Target, a CehA/McbA family metallohydrolase from Armatimonadota: MSAKLISPYLTSGYEWLRGNLHTHTTRSDGSQDPEPTARMYADAGYGFLCISDHDTLTWPIAGPDGLVLIPGLEVAGGPHILAVNVERPIGKDQSRQAVIDEAVAAGGIAVLNHPNWGFDFNHFPQDQLEALRGHVGIEIYNGVVDALEGSALATDRWDQLLSRGLHAWGFAHDDLHDERLFARGWLMAQVTERTRDGVIEALRRGRFYASTGVDIRRITVRADTISIEAPRAQRIRFIGAWGRLLHEADDWEAGYRIGGREGAYVRIECLGRGGRCAWSQPIYIVREDDDQAEGGR

Starting minibinder, 83 residues: MSREEVLERIRSIIREVGRRYPDDPERIVRELEERLGDLLAANRDVMGDLEPRAVVKRDEGKINIGVIMKDGYILLFDVVEYR

In silico complex, binder last:
Amino acid sequence: MSAKLISPYLTSGYEWLRGNLHTHTTRSDGSQDPEPTARMYADAGYGFLCISDHDTLTWPIAGPDGLVLIPGLEVAGGPHILAVNVERPIGKDQSRQAVIDEAVAAGGIAVLNHPNWGFDFNHFPQDQLEALRGHVGIEIYNGVVDALEGSALATDRWDQLLSRGLHAWGFAHDDLHDERLFARGWLMAQVTERTRDGVIEALRRGRFYASTGVDIRRITVRADTISIEAPRAQRIRFIGAWGRLLHEADDWEAGYRIGGREGAYVRIECLGRGGRCAWSQPIYIVREDDDQAEGGR
Amino acid sequence: MSREEVLERIRSIIREVGRRYPDDPERIVRELEERLGDLLAANRDVMGDLEPRAVVKRDEGKINIGVIMKDGYILLFDVVEYR
């Protein structure tokens, strides 16, 4: 039996660019006007930003040179959906599937937000997450929920999706409402061009990782081995289907060789000081005797 | 009132209540849900049919106050520092 590892990551010809897609301003329920908000992110070294106010399009925005601004919104009227890279509003009074379809038809991407928010840990019910199609992923960390009830984390929901063969990238965002809760979670994207198209291409293809404070230097796949370097990590965990811990190293670098216990994917968590983390996207496993006869996703 | 005016009024109420009762989270929740409930009911034409839920979470000499709208969206935080 042989296995092929399908990594989303580039090995060369890119830069890591920091960004946030989940941002509110005074155009909805945030505390700061759009332009000061864009400036705050740029001053902190972010390379891309989507101001995604509730149910309205905050666009165009005058922003600093060097910050890639992306139009979008957070669509309410049900479990929240980010529509990113869309230049017109999307109505909230329609099904979640119709919201996704409209974002995709406009050339954008959709992300399903903060599934474990709320007293019942169920802002986005799992059966809906599993039934929806066309989105690129889910939020696995949401910064404002860290200050609210529920869980800011949704890696449990993510592992359920991935284990059922449903592809989804994992996103970390601020969900900025108050500037005092800034820079809690972010994306690090491998971009080949610092443009809106370059950022969206990276996000669509899963060429990014989610972070709350750990930097990943490199993720490489060679034959049946996954290698990772995260210089300030204290521990690196390789996780497979249903959240199974496959391998763990108390080090800033680690490797994992496929051995058959993984199910359909491996994802990596790099743990740093103070509970900070980085989450890789899943690296999918295709086994030779399966990929010609079985339907893929 | 316009939608923007309602949102600003909600922010003002959250700030007022949070700063008035920083050591009484249950009072903050009751006051916010009552006052914001009244405000939202009076402005259904621009806000829709929303029901507010207030959340107070203590953290290291601070109180994080959020208002959550059923079937809607999060509507503001204030971080009240105390000691």

The site lay mostly in target loops, mixing hydrophobic residues (W117, L148, L181) with charged ones (D29, E149, D178, R180). The starting binder met it mainly through three strands. All structures and outcomes here were computed, and none was measured.

## Step 1: L7S+K57E+F77W

L7S+K57E+F77W underperformed the start in silico. Binder L7 had rested on target S28, K57 had hydrogen-bonded to the target's D146 backbone, and F77 had lain against target V144, L148 and L181. The variant could not be docked reliably. Charge reversal or the larger ring may have hurt, but no swap was isolated.

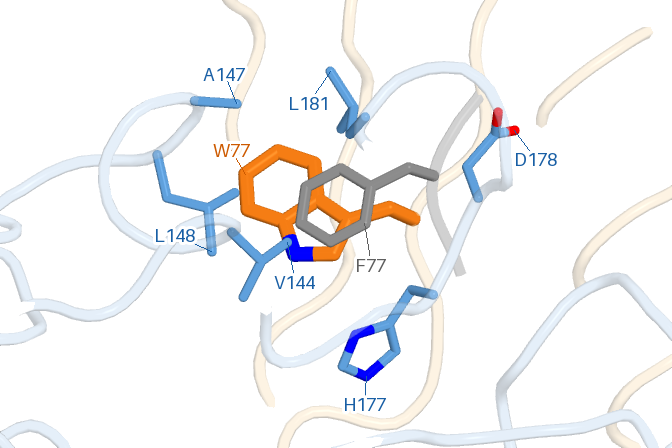
F77W overlaid on the earlier pose near target V144, L148 and L181, with the old side chain gray, the new one orange and target residues blue. Here and below, any dashes link polar atoms that lie close in one sampled model; the text counts only contacts that most of the models share.

## Step 2: I68W+F77N

Predicted affinity decreased with I68W+F77N, so the start remained the running best. Binder I68, on strand 2, had leaned on target W117, and no convincing complex formed after the swaps. Crowding there was plausible, as was a poor match between asparagine and the hydrophobic patch.

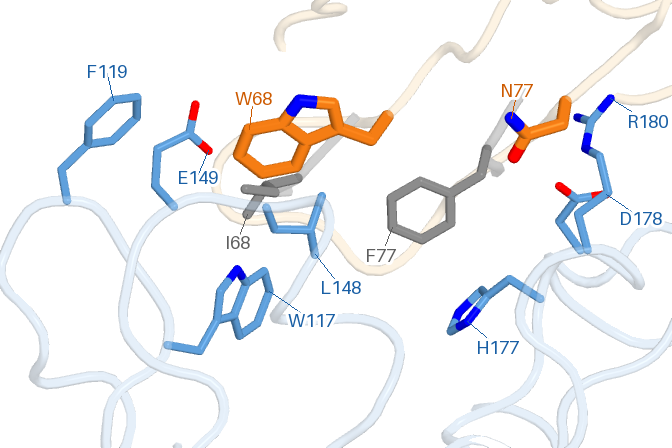
I68W+F77N with target W117, F119, L148 and H177.

## Step 3: V55A+I74M

V55A+I74M was predicted to bind better and became the running best. On binder strand 1, V55 had touched target L148 and E149, while alanine kept only E149. Loop residue M74 grazed target D29, much as isoleucine had. Binder N64 gained a hydrogen bond to the target's A147 backbone, suggesting that the sheet had settled differently.

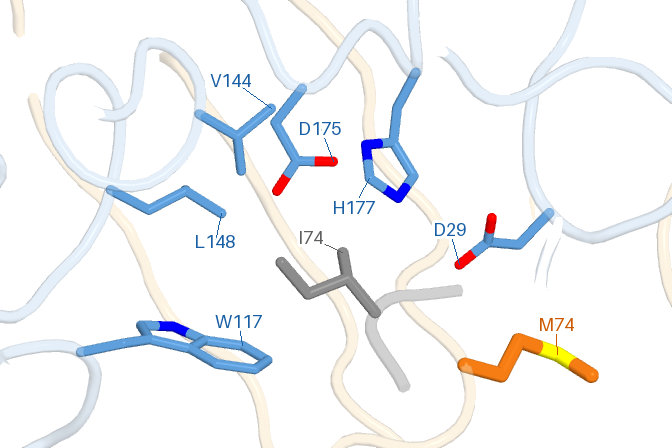
I74M with target D29, W117, L148 and H177.

## Step 4: A55V

Computed binding went down with the reversion A55V, so alanine stayed. Valine reached target F119 and L148 as well as E149, but binder N64 lost its hydrogen bond and V79 lost contact with target R180. This isolated a benefit of alanine, perhaps because branched valine held the sheet away from the target.

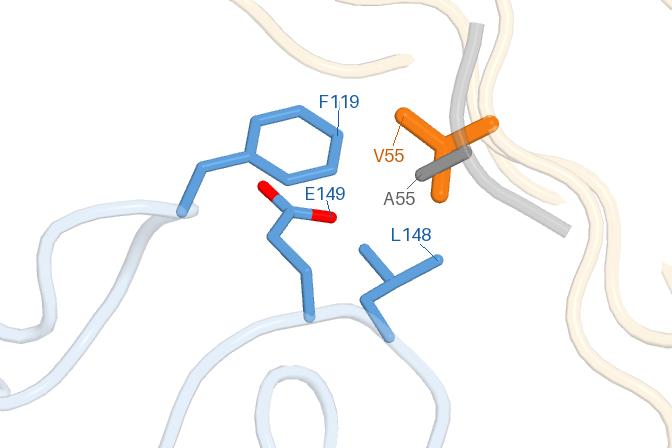
A55V beside target F119, L148 and E149.

## Step 5: L75E+L76S+F77D

The predicted effect of L75E+L76S+F77D was strongly negative. On binder strand 3, L75 had contacted target L148 and H177, L76 had brushed D29, and F77 had covered A147, L148, D178 and L181. No dependable pose remained. The swaps probably removed hydrophobic packing while bringing acids near target D29 and D178.

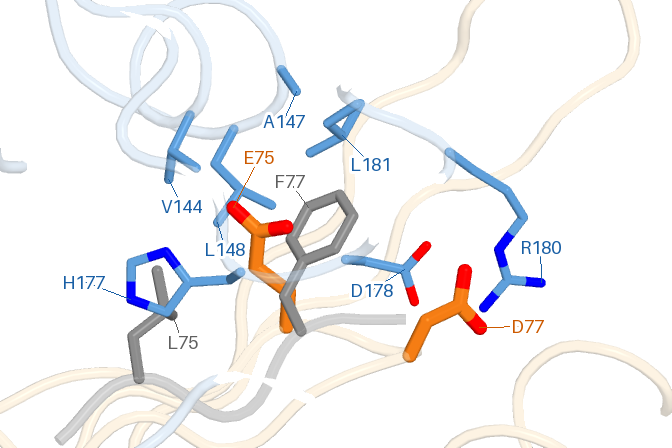
L75E+F77D overlaid on the earlier pose near target L148, H177, D178 and L181.

## Step 6: D71E+M74L

D71E+M74L outperformed the running best in silico, and both loop swaps were kept. Binder D71 had made no stable contact, whereas the longer glutamate just reached target H80 and W117. L74 sat more firmly against target D29 than methionine had, although binder G72 lost its backbone hydrogen bond to H80. Either swap could have supplied the gain.

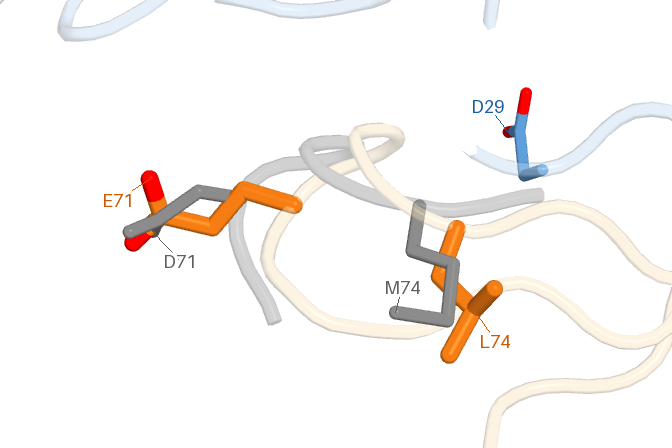
D71E+M74L with target D29.

## Step 7: A55K+K57R+L74H

Predicted affinity decreased sharply with A55K+K57R+L74H. Binder A55 had touched target E149, K57 had formed a salt bridge with D146, and L74 had rested on D29. The variant had no trustworthy placement. Lysine might have complemented E149, but its size may have been a problem where even valine was disfavored.

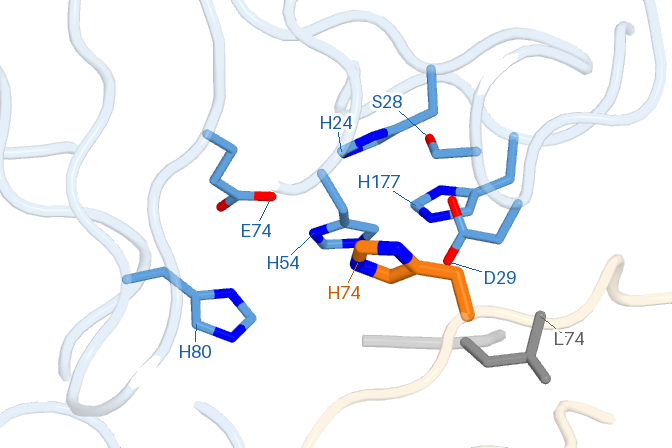
L74H overlaid on the earlier pose among target D29, H54, H80 and H177.

## Step 8: N64L+G72E+F77M

N64L+G72E+F77M was predicted to bind far worse. Leucine at binder position 64 traded the hydrogen bond to target A147 for contact with L181. Binder E72 skimmed target A76, H80 and K92, while M77 retained L148 and L181 but lost A147 and D178. The whole binder shifted, possibly because the amide and ring had helped position it.

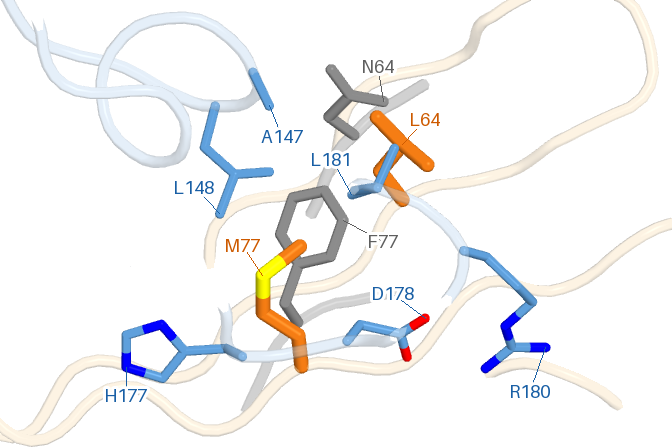
N64L+F77M with target A147, L148, H177 and L181.

## Step 9: I65Y+L74Y+D78Y

With I65Y+L74Y+D78Y, computed binding went down steeply. Binder I65 had only grazed target L148, L74 had met D29, and D78 had paired with R180. No reliable complex emerged. Tyrosine could not replace that salt bridge, and the added rings may have been hard to accommodate.

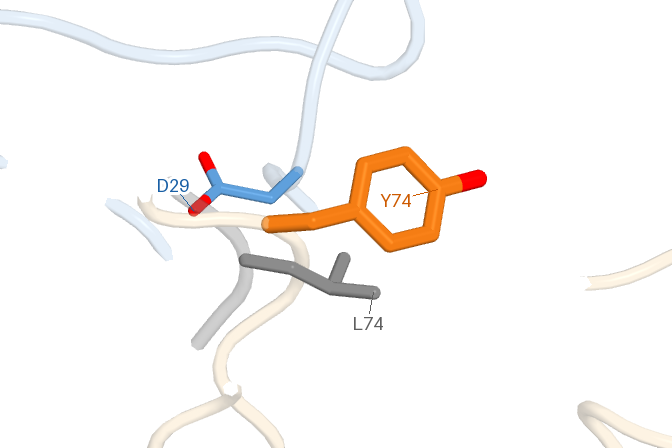
L74Y overlaid on the earlier pose beside target D29.

## Step 10: M69T

Predicted affinity increased with M69T, which was carried forward. Neither side chain at this binder loop position made steady contact with the target. Nearby, however, binder Y73 gained packing against target D29, and L74 against L148. The benefit was probably indirect, through the shape of the loop.

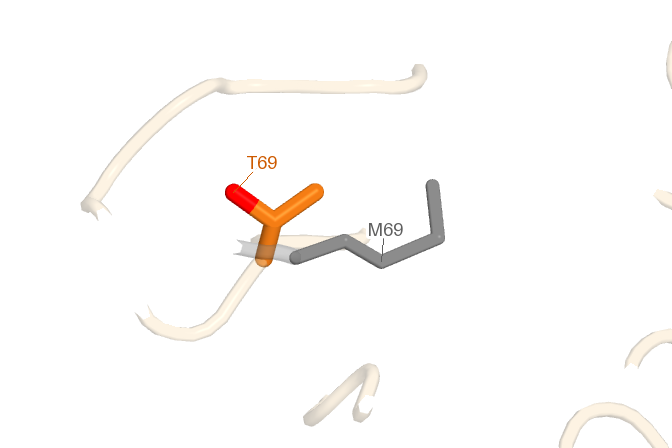
M69T, with no target residue close enough to be drawn.

## Step 11: A55V

A55V, tried on the updated running best, underperformed badly in silico. Alanine and valine both contacted target L148 and E149, so the contacts did not explain the drop. The preference for alanine had nonetheless held in two backgrounds.

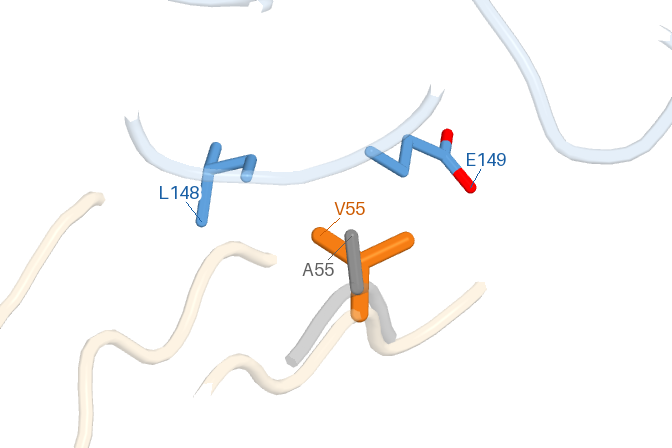
A55V beside target L148 and E149.

## Step 12: L74F

L74F alone had a large negative predicted effect. Binder L74 had nestled against target L148 and H177 while its backbone hydrogen-bonded to D29. With phenylalanine, the binder could not be placed with confidence, as in the earlier variants carrying histidine or tyrosine here. Isoleucine, methionine and leucine had all docked, suggesting a space suited to aliphatic chains rather than rigid rings.

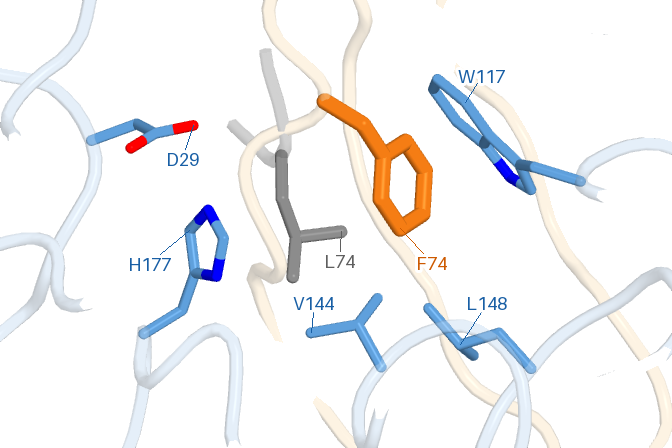
L74F overlaid on the earlier pose near target D29, V144, L148 and H177.

## Step 13: I65L+Y73G

I65L+Y73G was predicted to bind much worse. Binder position 65 brushed target L148 either way. Binder Y73 had lain against target D29 and H54 and hydrogen-bonded to target D55, whereas glycine made only glancing contacts. Binder A55 and K57 also lost some packing. Removing tyrosine seemed the likelier cause, though it was not tested alone.

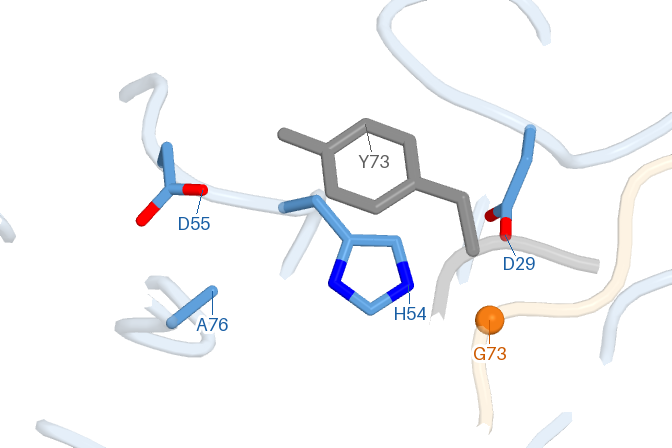
Y73G with target D29, H54, D55 and A76.

## Step 14: I68F+E71Y+Y73S

Computed binding went far down with I68F+E71Y+Y73S. Binder I68 had contacted target W117, and E71 had by now formed a salt bridge with target K92. The variant found no credible pose. Losing that charge, losing the Y73 ring and adding bulk beside W117 could each have contributed.

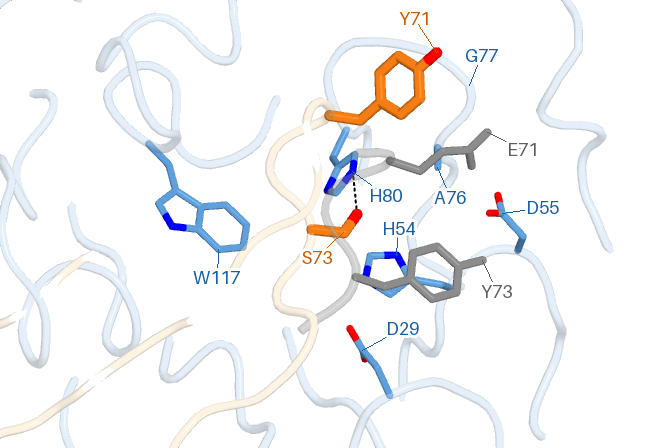
E71Y+Y73S with target D29, H54, D55 and H80.

## Step 15: E51R+P52A+V79S

The predicted effect of E51R+P52A+V79S was positive, making it the running best. On binder strand 1, E51 had lacked a stable partner, but arginine formed a salt bridge with target E149. Binder position 52 still made no steady contact, and S79 only grazed target R180, where valine had packed. Binder E60 also gained a salt bridge with target R184, while A55 and K57 lost some packing. Better charge pairing plausibly outweighed the losses, though the swaps were not separated.

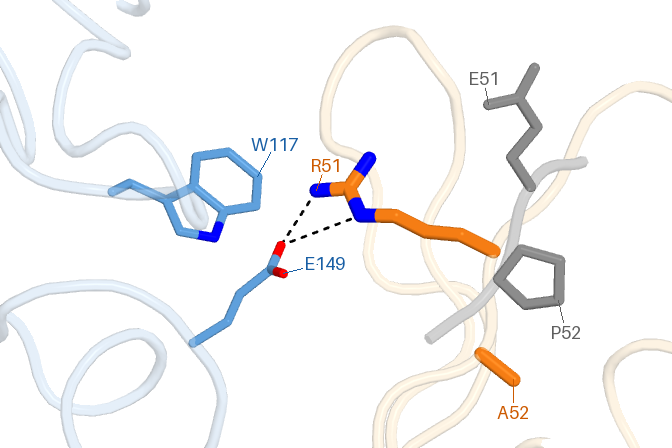
E51R+P52A near target W117 and E149, with the old binder overlaid on the new pose.

## Step 16: I65P+G66A+F77A

I65P+G66A+F77A greatly underperformed in silico and was dropped. Binder I65 and G66 had lightly touched target L148, while F77 had spanned A147, L148, D178, R180 and L181. No pose could be trusted afterward. Proline may have disrupted strand 2, and alanine at 77 probably left the patch poorly covered.

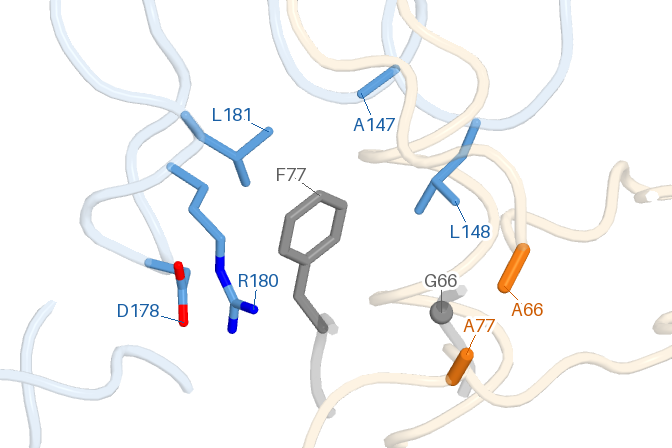
G66A+F77A overlaid on the earlier pose near target A147, L148, R180 and L181.

## What the predictions favored

The overall best came from step 15 and was predicted to bind far better than the start. It carried E51R+P52A+V55A+M69T+D71E+I74L+V79S.

Final sequence: MSREEVLERIRSIIREVGRRYPDDPERIVRELEERLGDLLAANRDVMGDLRARAAVKRDEGKINIGVITKEGYLLLFDSVEYR

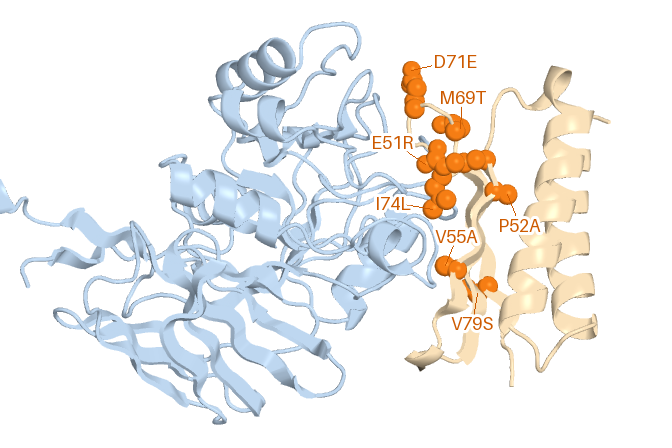
The final complex, with the target pale blue, the binder pale orange and side chains that differ from the start as orange spheres.

The predictions favored a hydrophobic center around target L148, supplied by a small alanine at binder position 55, an aliphatic leucine at 74 and phenylalanine at 77. Beside it, binder I68 covered target W117, and Y73 offered a ring and a hydrogen bond to the target's D29, H54 and D55 region. Threonine at binder position 69 appeared to support that loop.

Around this center they favored matched polar groups. Binder K57 and N64 hydrogen-bonded to the target backbone at D146 and A147. Binder R51 and R53 paired with target E149, while binder E60, E71 and D78 paired with target R184, K92 and R180, respectively.

The clearest things to avoid were valine at binder position 55 and phenylalanine at 74, each tested alone. Every variant replacing Y73 or F77 also lost predicted affinity, but always alongside other swaps, so the case for keeping those rings was consistent but less direct.